Sequence changes in a minibinder against acylphosphatase

The target was an acylphosphatase from the PVC group.

Target sequence: MSHTERRRVLYYGRVQGVGFRYTAQRLAGRFAVTGFVRNLPAGNVELVAEGVPLEIERFLSAVREQMSDGIQSEQAATSDATGEFRGFEIHR

Starting binder sequence: SEGEKEEVVTVYLPENKKTSFEELAERLRRLFGNPNADSIYLIEGDKKYPIKEKKEDPKELKKFKKYRKEFKKILKSKDLKELKKFIKKIKKQ

All structures and binding effects described here were predicted by computation, not measured in a laboratory.

Introducing Val8Ala + Glu26Gln into the starting binder left its predicted affinity about the same. Binder position 8, in the first strand, kept its backbone hydrogen bond to target Ala76, a bond that involves neither side chain. Position 26, in the first helix, only grazed target Gln72 in either form. The starting sequence remained the current lead.

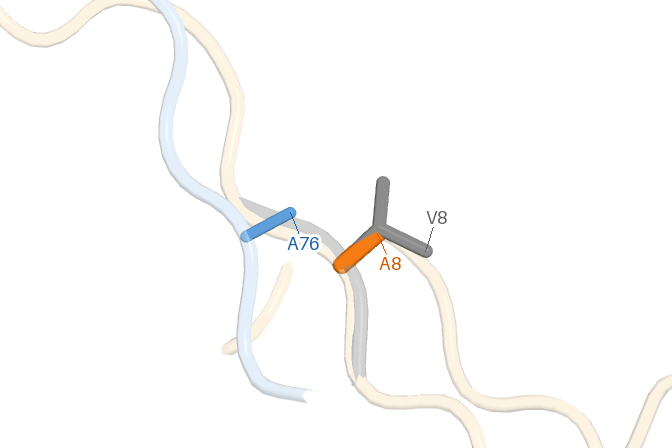
Val8Ala beside target Ala76, with the old side chain in gray, the new one in orange and the target in blue. Each close-up shows one of several predicted models, with close polar atoms joined by dashes; the discussion ignores those that don't recur across predictions.

Glu6Arg + Arg30Leu pushed computed binding neither up nor down and was not retained. Binder loop position 6 kept its backbone bond to target Thr78. In the first helix, Leu30 still lay against target Tyr12 and Ser73 but could not replace the arginine's hydrogen bond to target Gln72. Target Ser73 also gained a backbone hydrogen bond from binder Thr10 and lost contact with binder Val11.

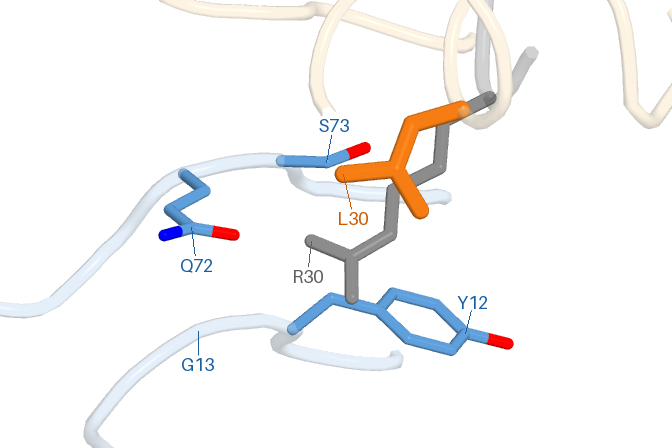
Arg30Leu with target Tyr12, Gly13, Gln72 and Ser73.

Carrying Glu4Gln + Arg27Leu, the binder was expected to attach about as firmly as the current lead, which stood. Its loop residue 4 drew back from target Ala77, while binder Glu7 picked up contact with target Gln75. In the first helix, Leu27 rested on target Gln72 as arginine had, suggesting that this contact needed no charge.

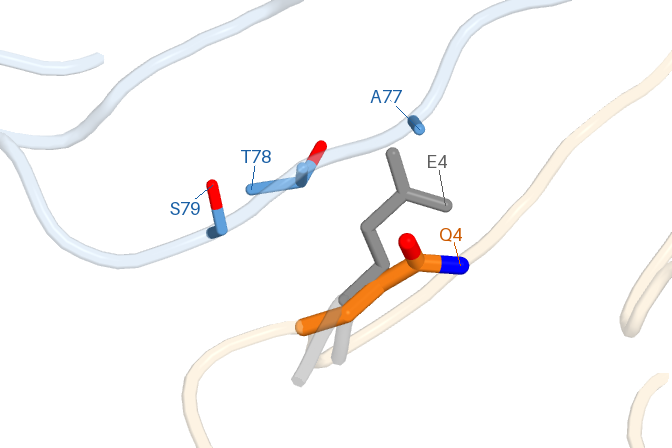
Glu4Gln with target Ala77, Thr78 and Ser79.

Introducing Lys5Glu + Arg30Tyr kept modelled affinity roughly level, and neither change was adopted. Binder loop residue 5 lost its salt bridge to target Asp80 and its backbone bond to target Thr78, touching target Ala77 in place of binder Glu4. Binder Tyr30 preserved the arginine's contacts and added packing against target Gln72, so gains may have offset losses.

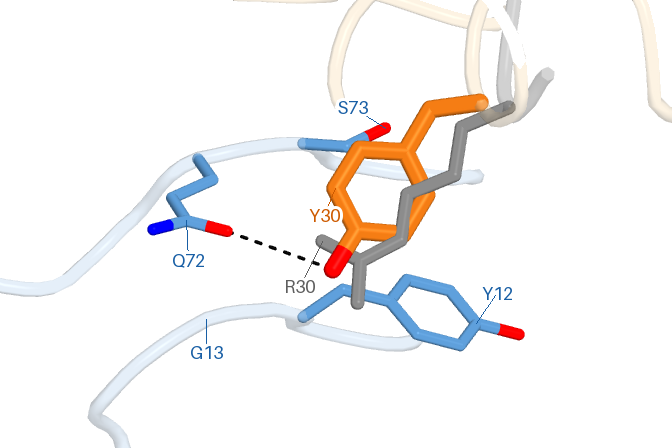
Arg30Tyr with target Tyr12, Gly13, Gln72 and Ser73.

Lys5Arg pushed predicted binding upward, and this design became the current lead. Like lysine, the arginine formed a salt bridge with target Asp80 and a backbone bond with target Thr78, but it also lay against target Thr78 and Ser79. Its longer side chain and broad guanidinium group probably supplied useful extra contact, although binder Glu6 lost its backbone bond to target Thr78.

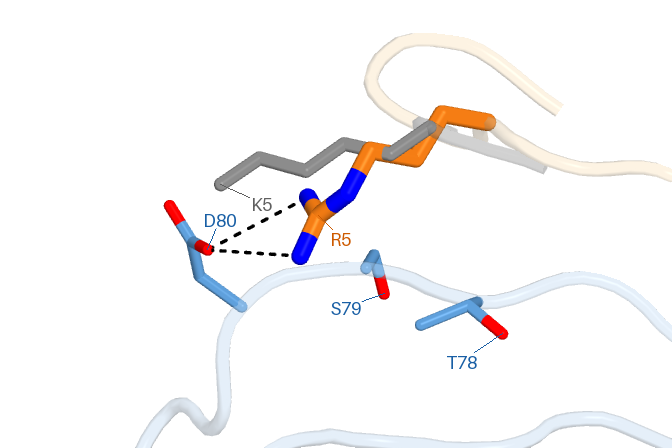
Lys5Arg with target Thr78, Ser79 and Asp80.

With Glu7Tyr, the binder was predicted to hold about as firmly as before, and the change was not kept. The loop glutamate had scarcely reached the target, whereas tyrosine packed against target Gln75 and hydrogen-bonded to it. Binder Asn34 also bonded to that glutamine, but binder Val9 lost contact with it, perhaps making an even trade.

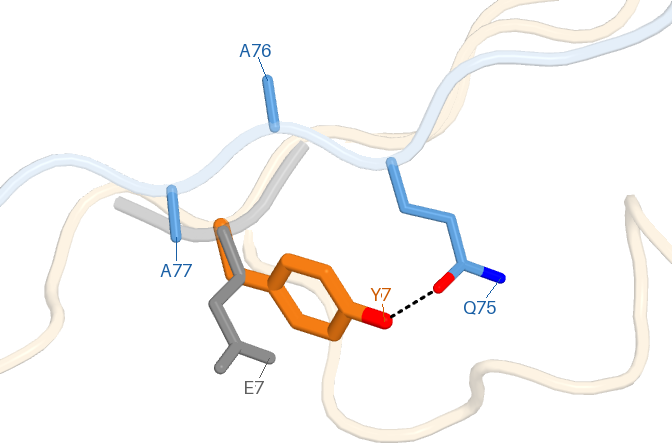
Glu7Tyr with target Gln75, Ala76 and Ala77.

Introducing Glu4Asn + Val11Ile lowered predicted affinity, and the design was dropped. The binder's shorter Asn4 largely lost target Ala77, and its bulkier Ile11, in the first strand, no longer sat against target Ser73. Binder Arg5 also lost its packing against target Thr78 and Ser79, as did binder Arg30 against target Ser73. New hydrogen bonds elsewhere apparently did not compensate, and the effects of the two changes could not be separated.

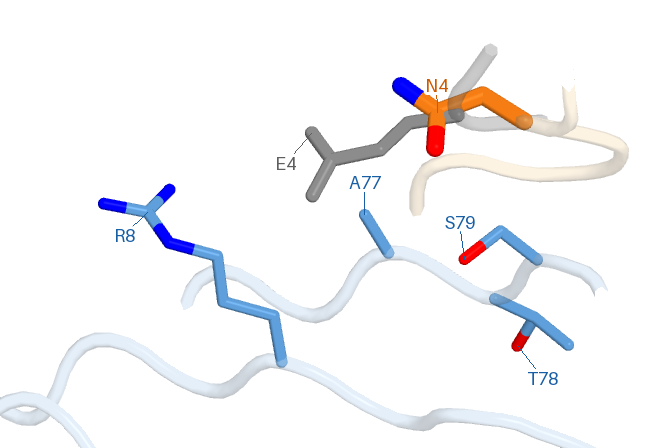
Glu4Asn with target Arg8, Ala77, Thr78 and Ser79.

Val8Thr left computed binding essentially unmoved and was not carried forward. Threonine, branched like valine and similarly suited to a strand, preserved the backbone bond to target Ala76. Binder Val9 lost contact with target Gln75 at no evident cost.

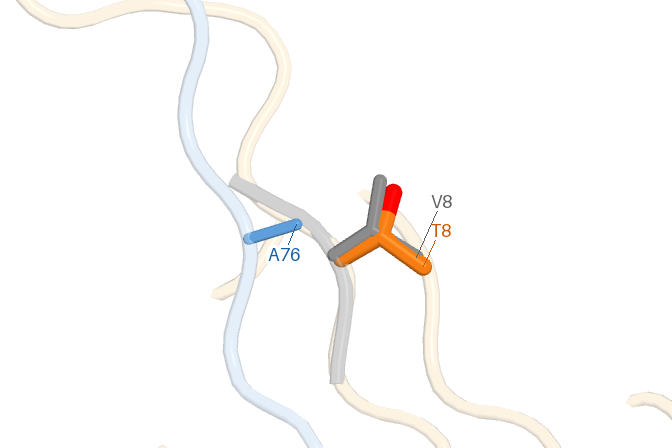
Val8Thr with target Ala76.

Carrying Glu6Asn + Tyr12Phe, the binder was expected to attach more firmly, and both changes joined Arg5 in the current lead. Binder position 6 stayed at the fringe of the interface. Without the hydroxyl, strand residue 12 lost a hydrogen bond to target Glu74, but it kept its backbone bond to target Gln72 and its packing along target Ile71 to Glu74. It also regained a contact with target Arg64 seen in the starting design. Better seating of the ring was one possible explanation, though neither change was tested alone.

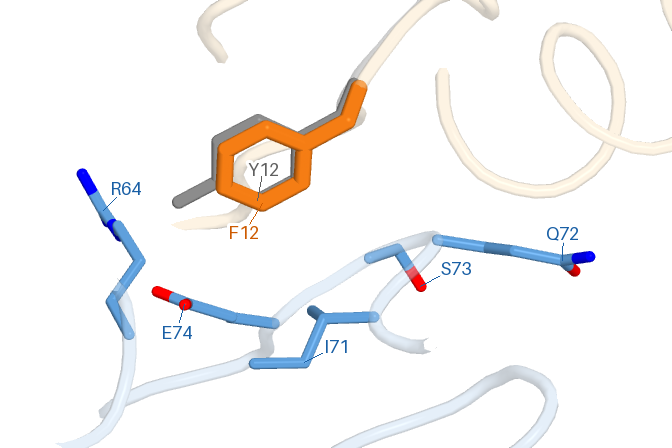
Binder Tyr12Phe with target Arg64 and Ile71 to Glu74.

Introducing Arg5Ala + Ile43Phe reduced modelled affinity, so the current lead stood. Alanine still touched target Thr78 but lost the backbone bond to it, the contact with target Ser79 and the salt bridge to target Asp80. Binder Glu4 also lost its packing against target Ala77 and a salt bridge it made to target Arg8 in the current lead. Position 43, in the second strand, only skimmed target Arg64 either way, making the loop change the likelier cause.

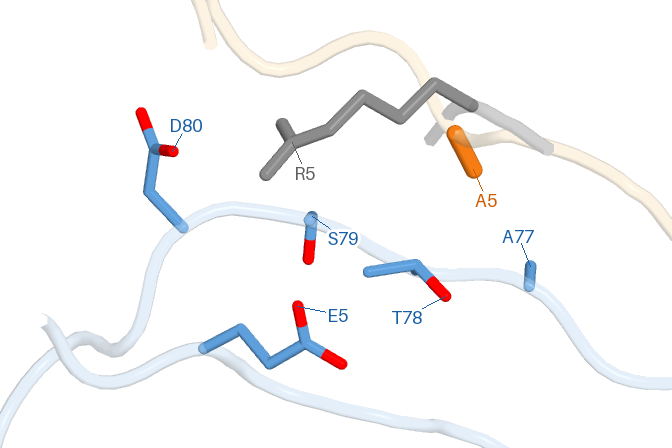
Arg5Ala with target Glu5 and Ala77 to Asp80.

Arg30His shifted predicted binding in neither direction and was not retained. Histidine lay against target Tyr12 and Ser73 just as arginine had, suggesting that this patch accepted side chains of quite different chemistry.

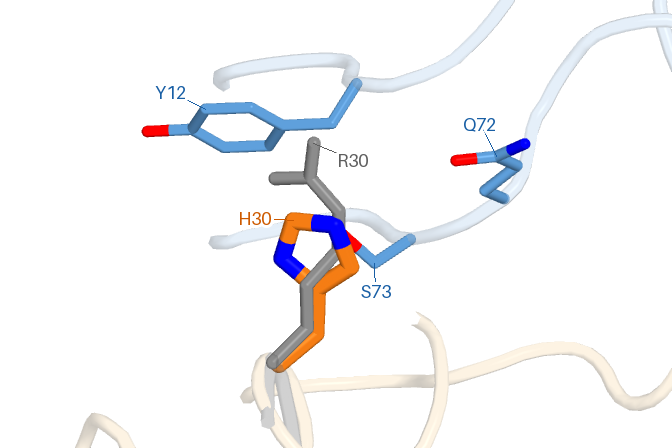
Arg30His with target Tyr12, Gln72 and Ser73.

With Glu7Ile + Phe12Tyr, the binder was expected to attach with similar firmness, leaving the current lead in place. Binder Ile7 gained contact with target Gln75. The restored tyrosine kept all the phenylalanine's contacts and added hydrogen bonds to target Arg64 and Glu74. These brought no evident benefit, possibly because such polar groups bond equally well to water.

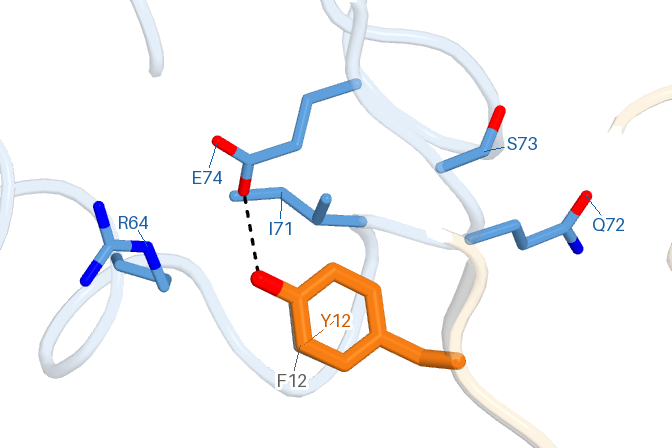
Phe12Tyr with target Arg64 and Ile71 to Glu74.

Introducing Arg30His + Leu83Ile kept computed affinity about level, and the pair was set aside. Histidine again matched the arginine's contacts with target Tyr12 and Ser73. Binder position 83, in the third helix, had no consistent contact with the target as either residue.

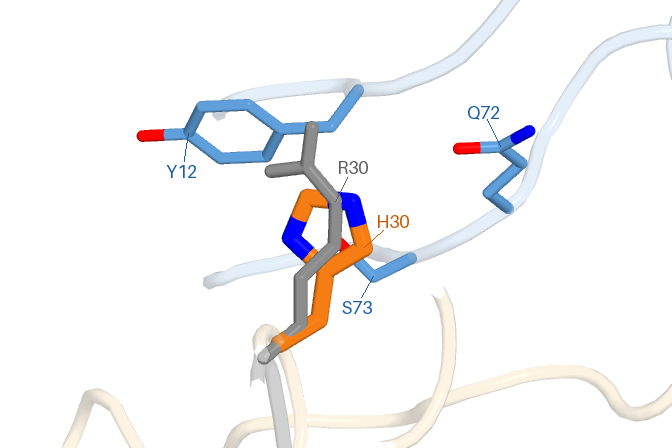
Arg30His beside target Tyr12, Gln72 and Ser73.

Arg5Leu pushed predicted binding downward and was rejected. Leucine maintained the backbone bond to target Thr78, but lost the packing against target Thr78 and Ser79 and could not pair with target Asp80. The salt bridge between binder Glu4 and target Arg8 disappeared too. Hydrophobic bulk thus seemed a poor substitute for arginine's combination of reach and charge.

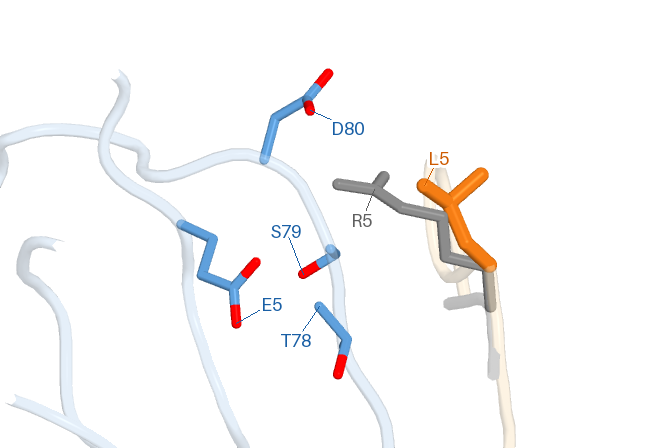
Arg5Leu with target Glu5, Thr78, Ser79 and Asp80.

Carrying Val11Asn, the binder was predicted to attach less firmly, and the change was discarded. Binder residues 11 and 12 both lost their packing against target Ser73, although binder Thr10 gained a backbone hydrogen bond to it. Valine's compact, strand-favoring shape may have seated this segment in a way that neither polar asparagine nor larger isoleucine reproduced.

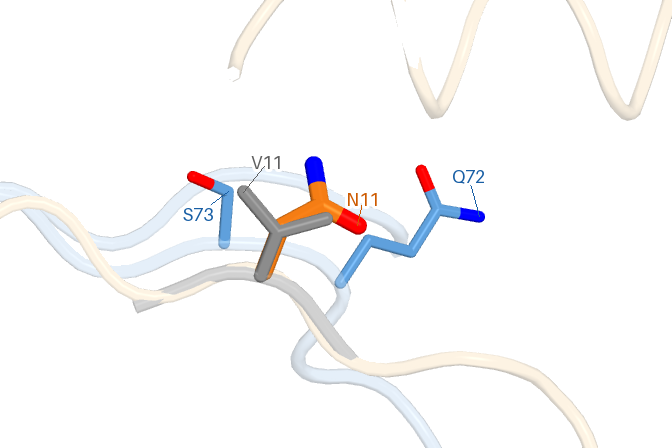
Val11Asn with target Gln72 and Ser73.

Introducing Val8Met + Thr10Ser left modelled affinity much as it was, and neither change was kept. The two strand positions retained their backbone bonds to target Ala76 and Glu74, respectively, consistent with a role played mainly by the main chain.

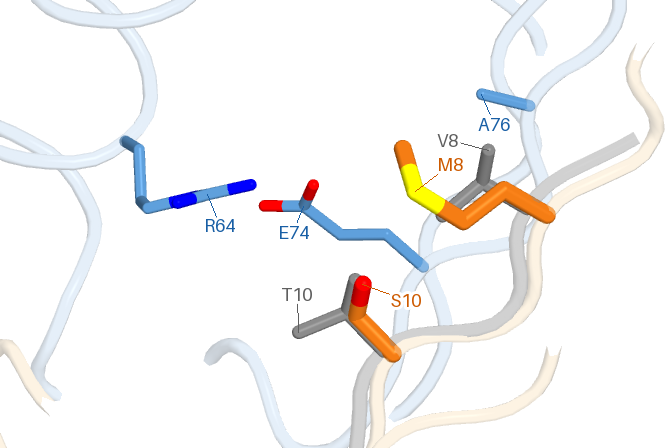
Val8Met + Thr10Ser with target Arg64, Glu74 and Ala76.

Glu7Ile alone did not appreciably move computed binding and was not adopted. Isoleucine rested against target Gln75, where glutamate had only brushed target Ala76 and Ala77. Because Ile7 gave a similar result with either aromatic residue at binder position 12, the earlier gain from Glu6Asn + Tyr12Phe could not simply be credited to phenylalanine. The contacts left that gain unexplained.

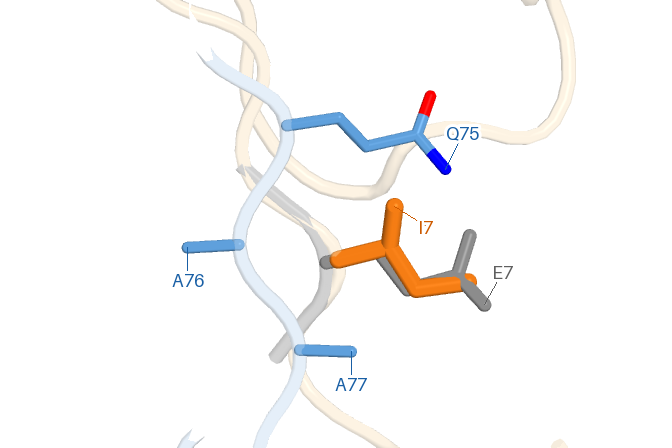
Glu7Ile with target Gln75, Ala76 and Ala77.

With Gly3Ser, the binder was expected to hold about equally well, and the current lead was unchanged. This loop position made only glancing contact with target Thr78 and Ser79, with or without a side chain.

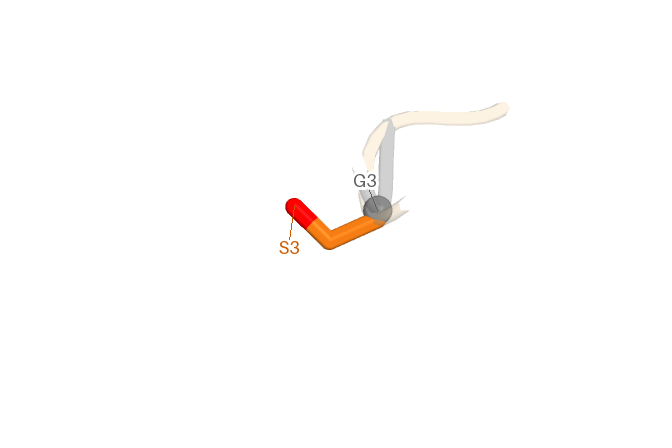
Gly3Ser, with no target residue near enough to be drawn.

The best design overall carried Lys5Arg + Glu6Asn + Tyr12Phe. It was predicted to bind far better than the starting sequence, and its interface was modelled with confidence.

Final binder sequence: SEGERNEVVTVFLPENKKTSFEELAERLRRLFGNPNADSIYLIEGDKKYPIKEKKEDPKELKKFKKYRKEFKKILKSKDLKELKKFIKKIKKQ

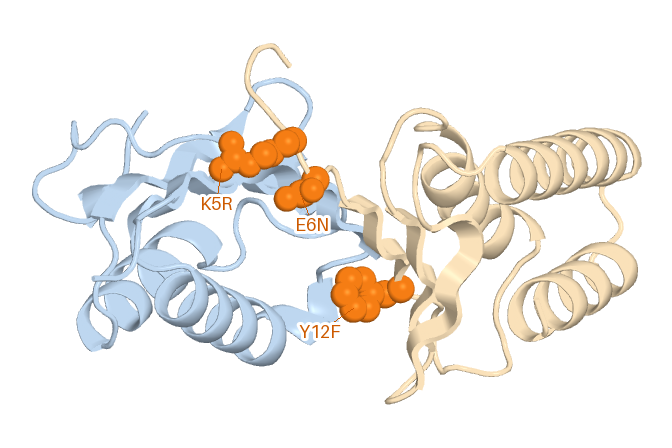
The final complex, with the target in pale blue, the binder in pale orange and the side chains changed by Lys5Arg + Glu6Asn + Tyr12Phe as orange spheres.

Taken together, the predictions favored a binder strand paired through the backbone at positions 8, 10 and 12 with target Ala76, Glu74 and Gln72. Along that strand they favored valine at 11, against target Ser73, and an aromatic ring at 12, across target Arg64 and Ile71 to Glu74, with the hydroxyl optional. In the preceding loop they favored arginine at 5, lying along target Thr78 and Ser79 and pairing with Asp80. The best design also had asparagine at 6 and a glutamate at 4 that paired with target Arg8, though neither contribution was isolated.

Binder positions 7, 8, 10, 27 and 30 tolerated the alternatives tried, and added contact with target Gln75 brought no predicted gain. The changes to avoid were those that replaced Arg5 with a nonpolar residue or loosened the fit of position 11 against target Ser73.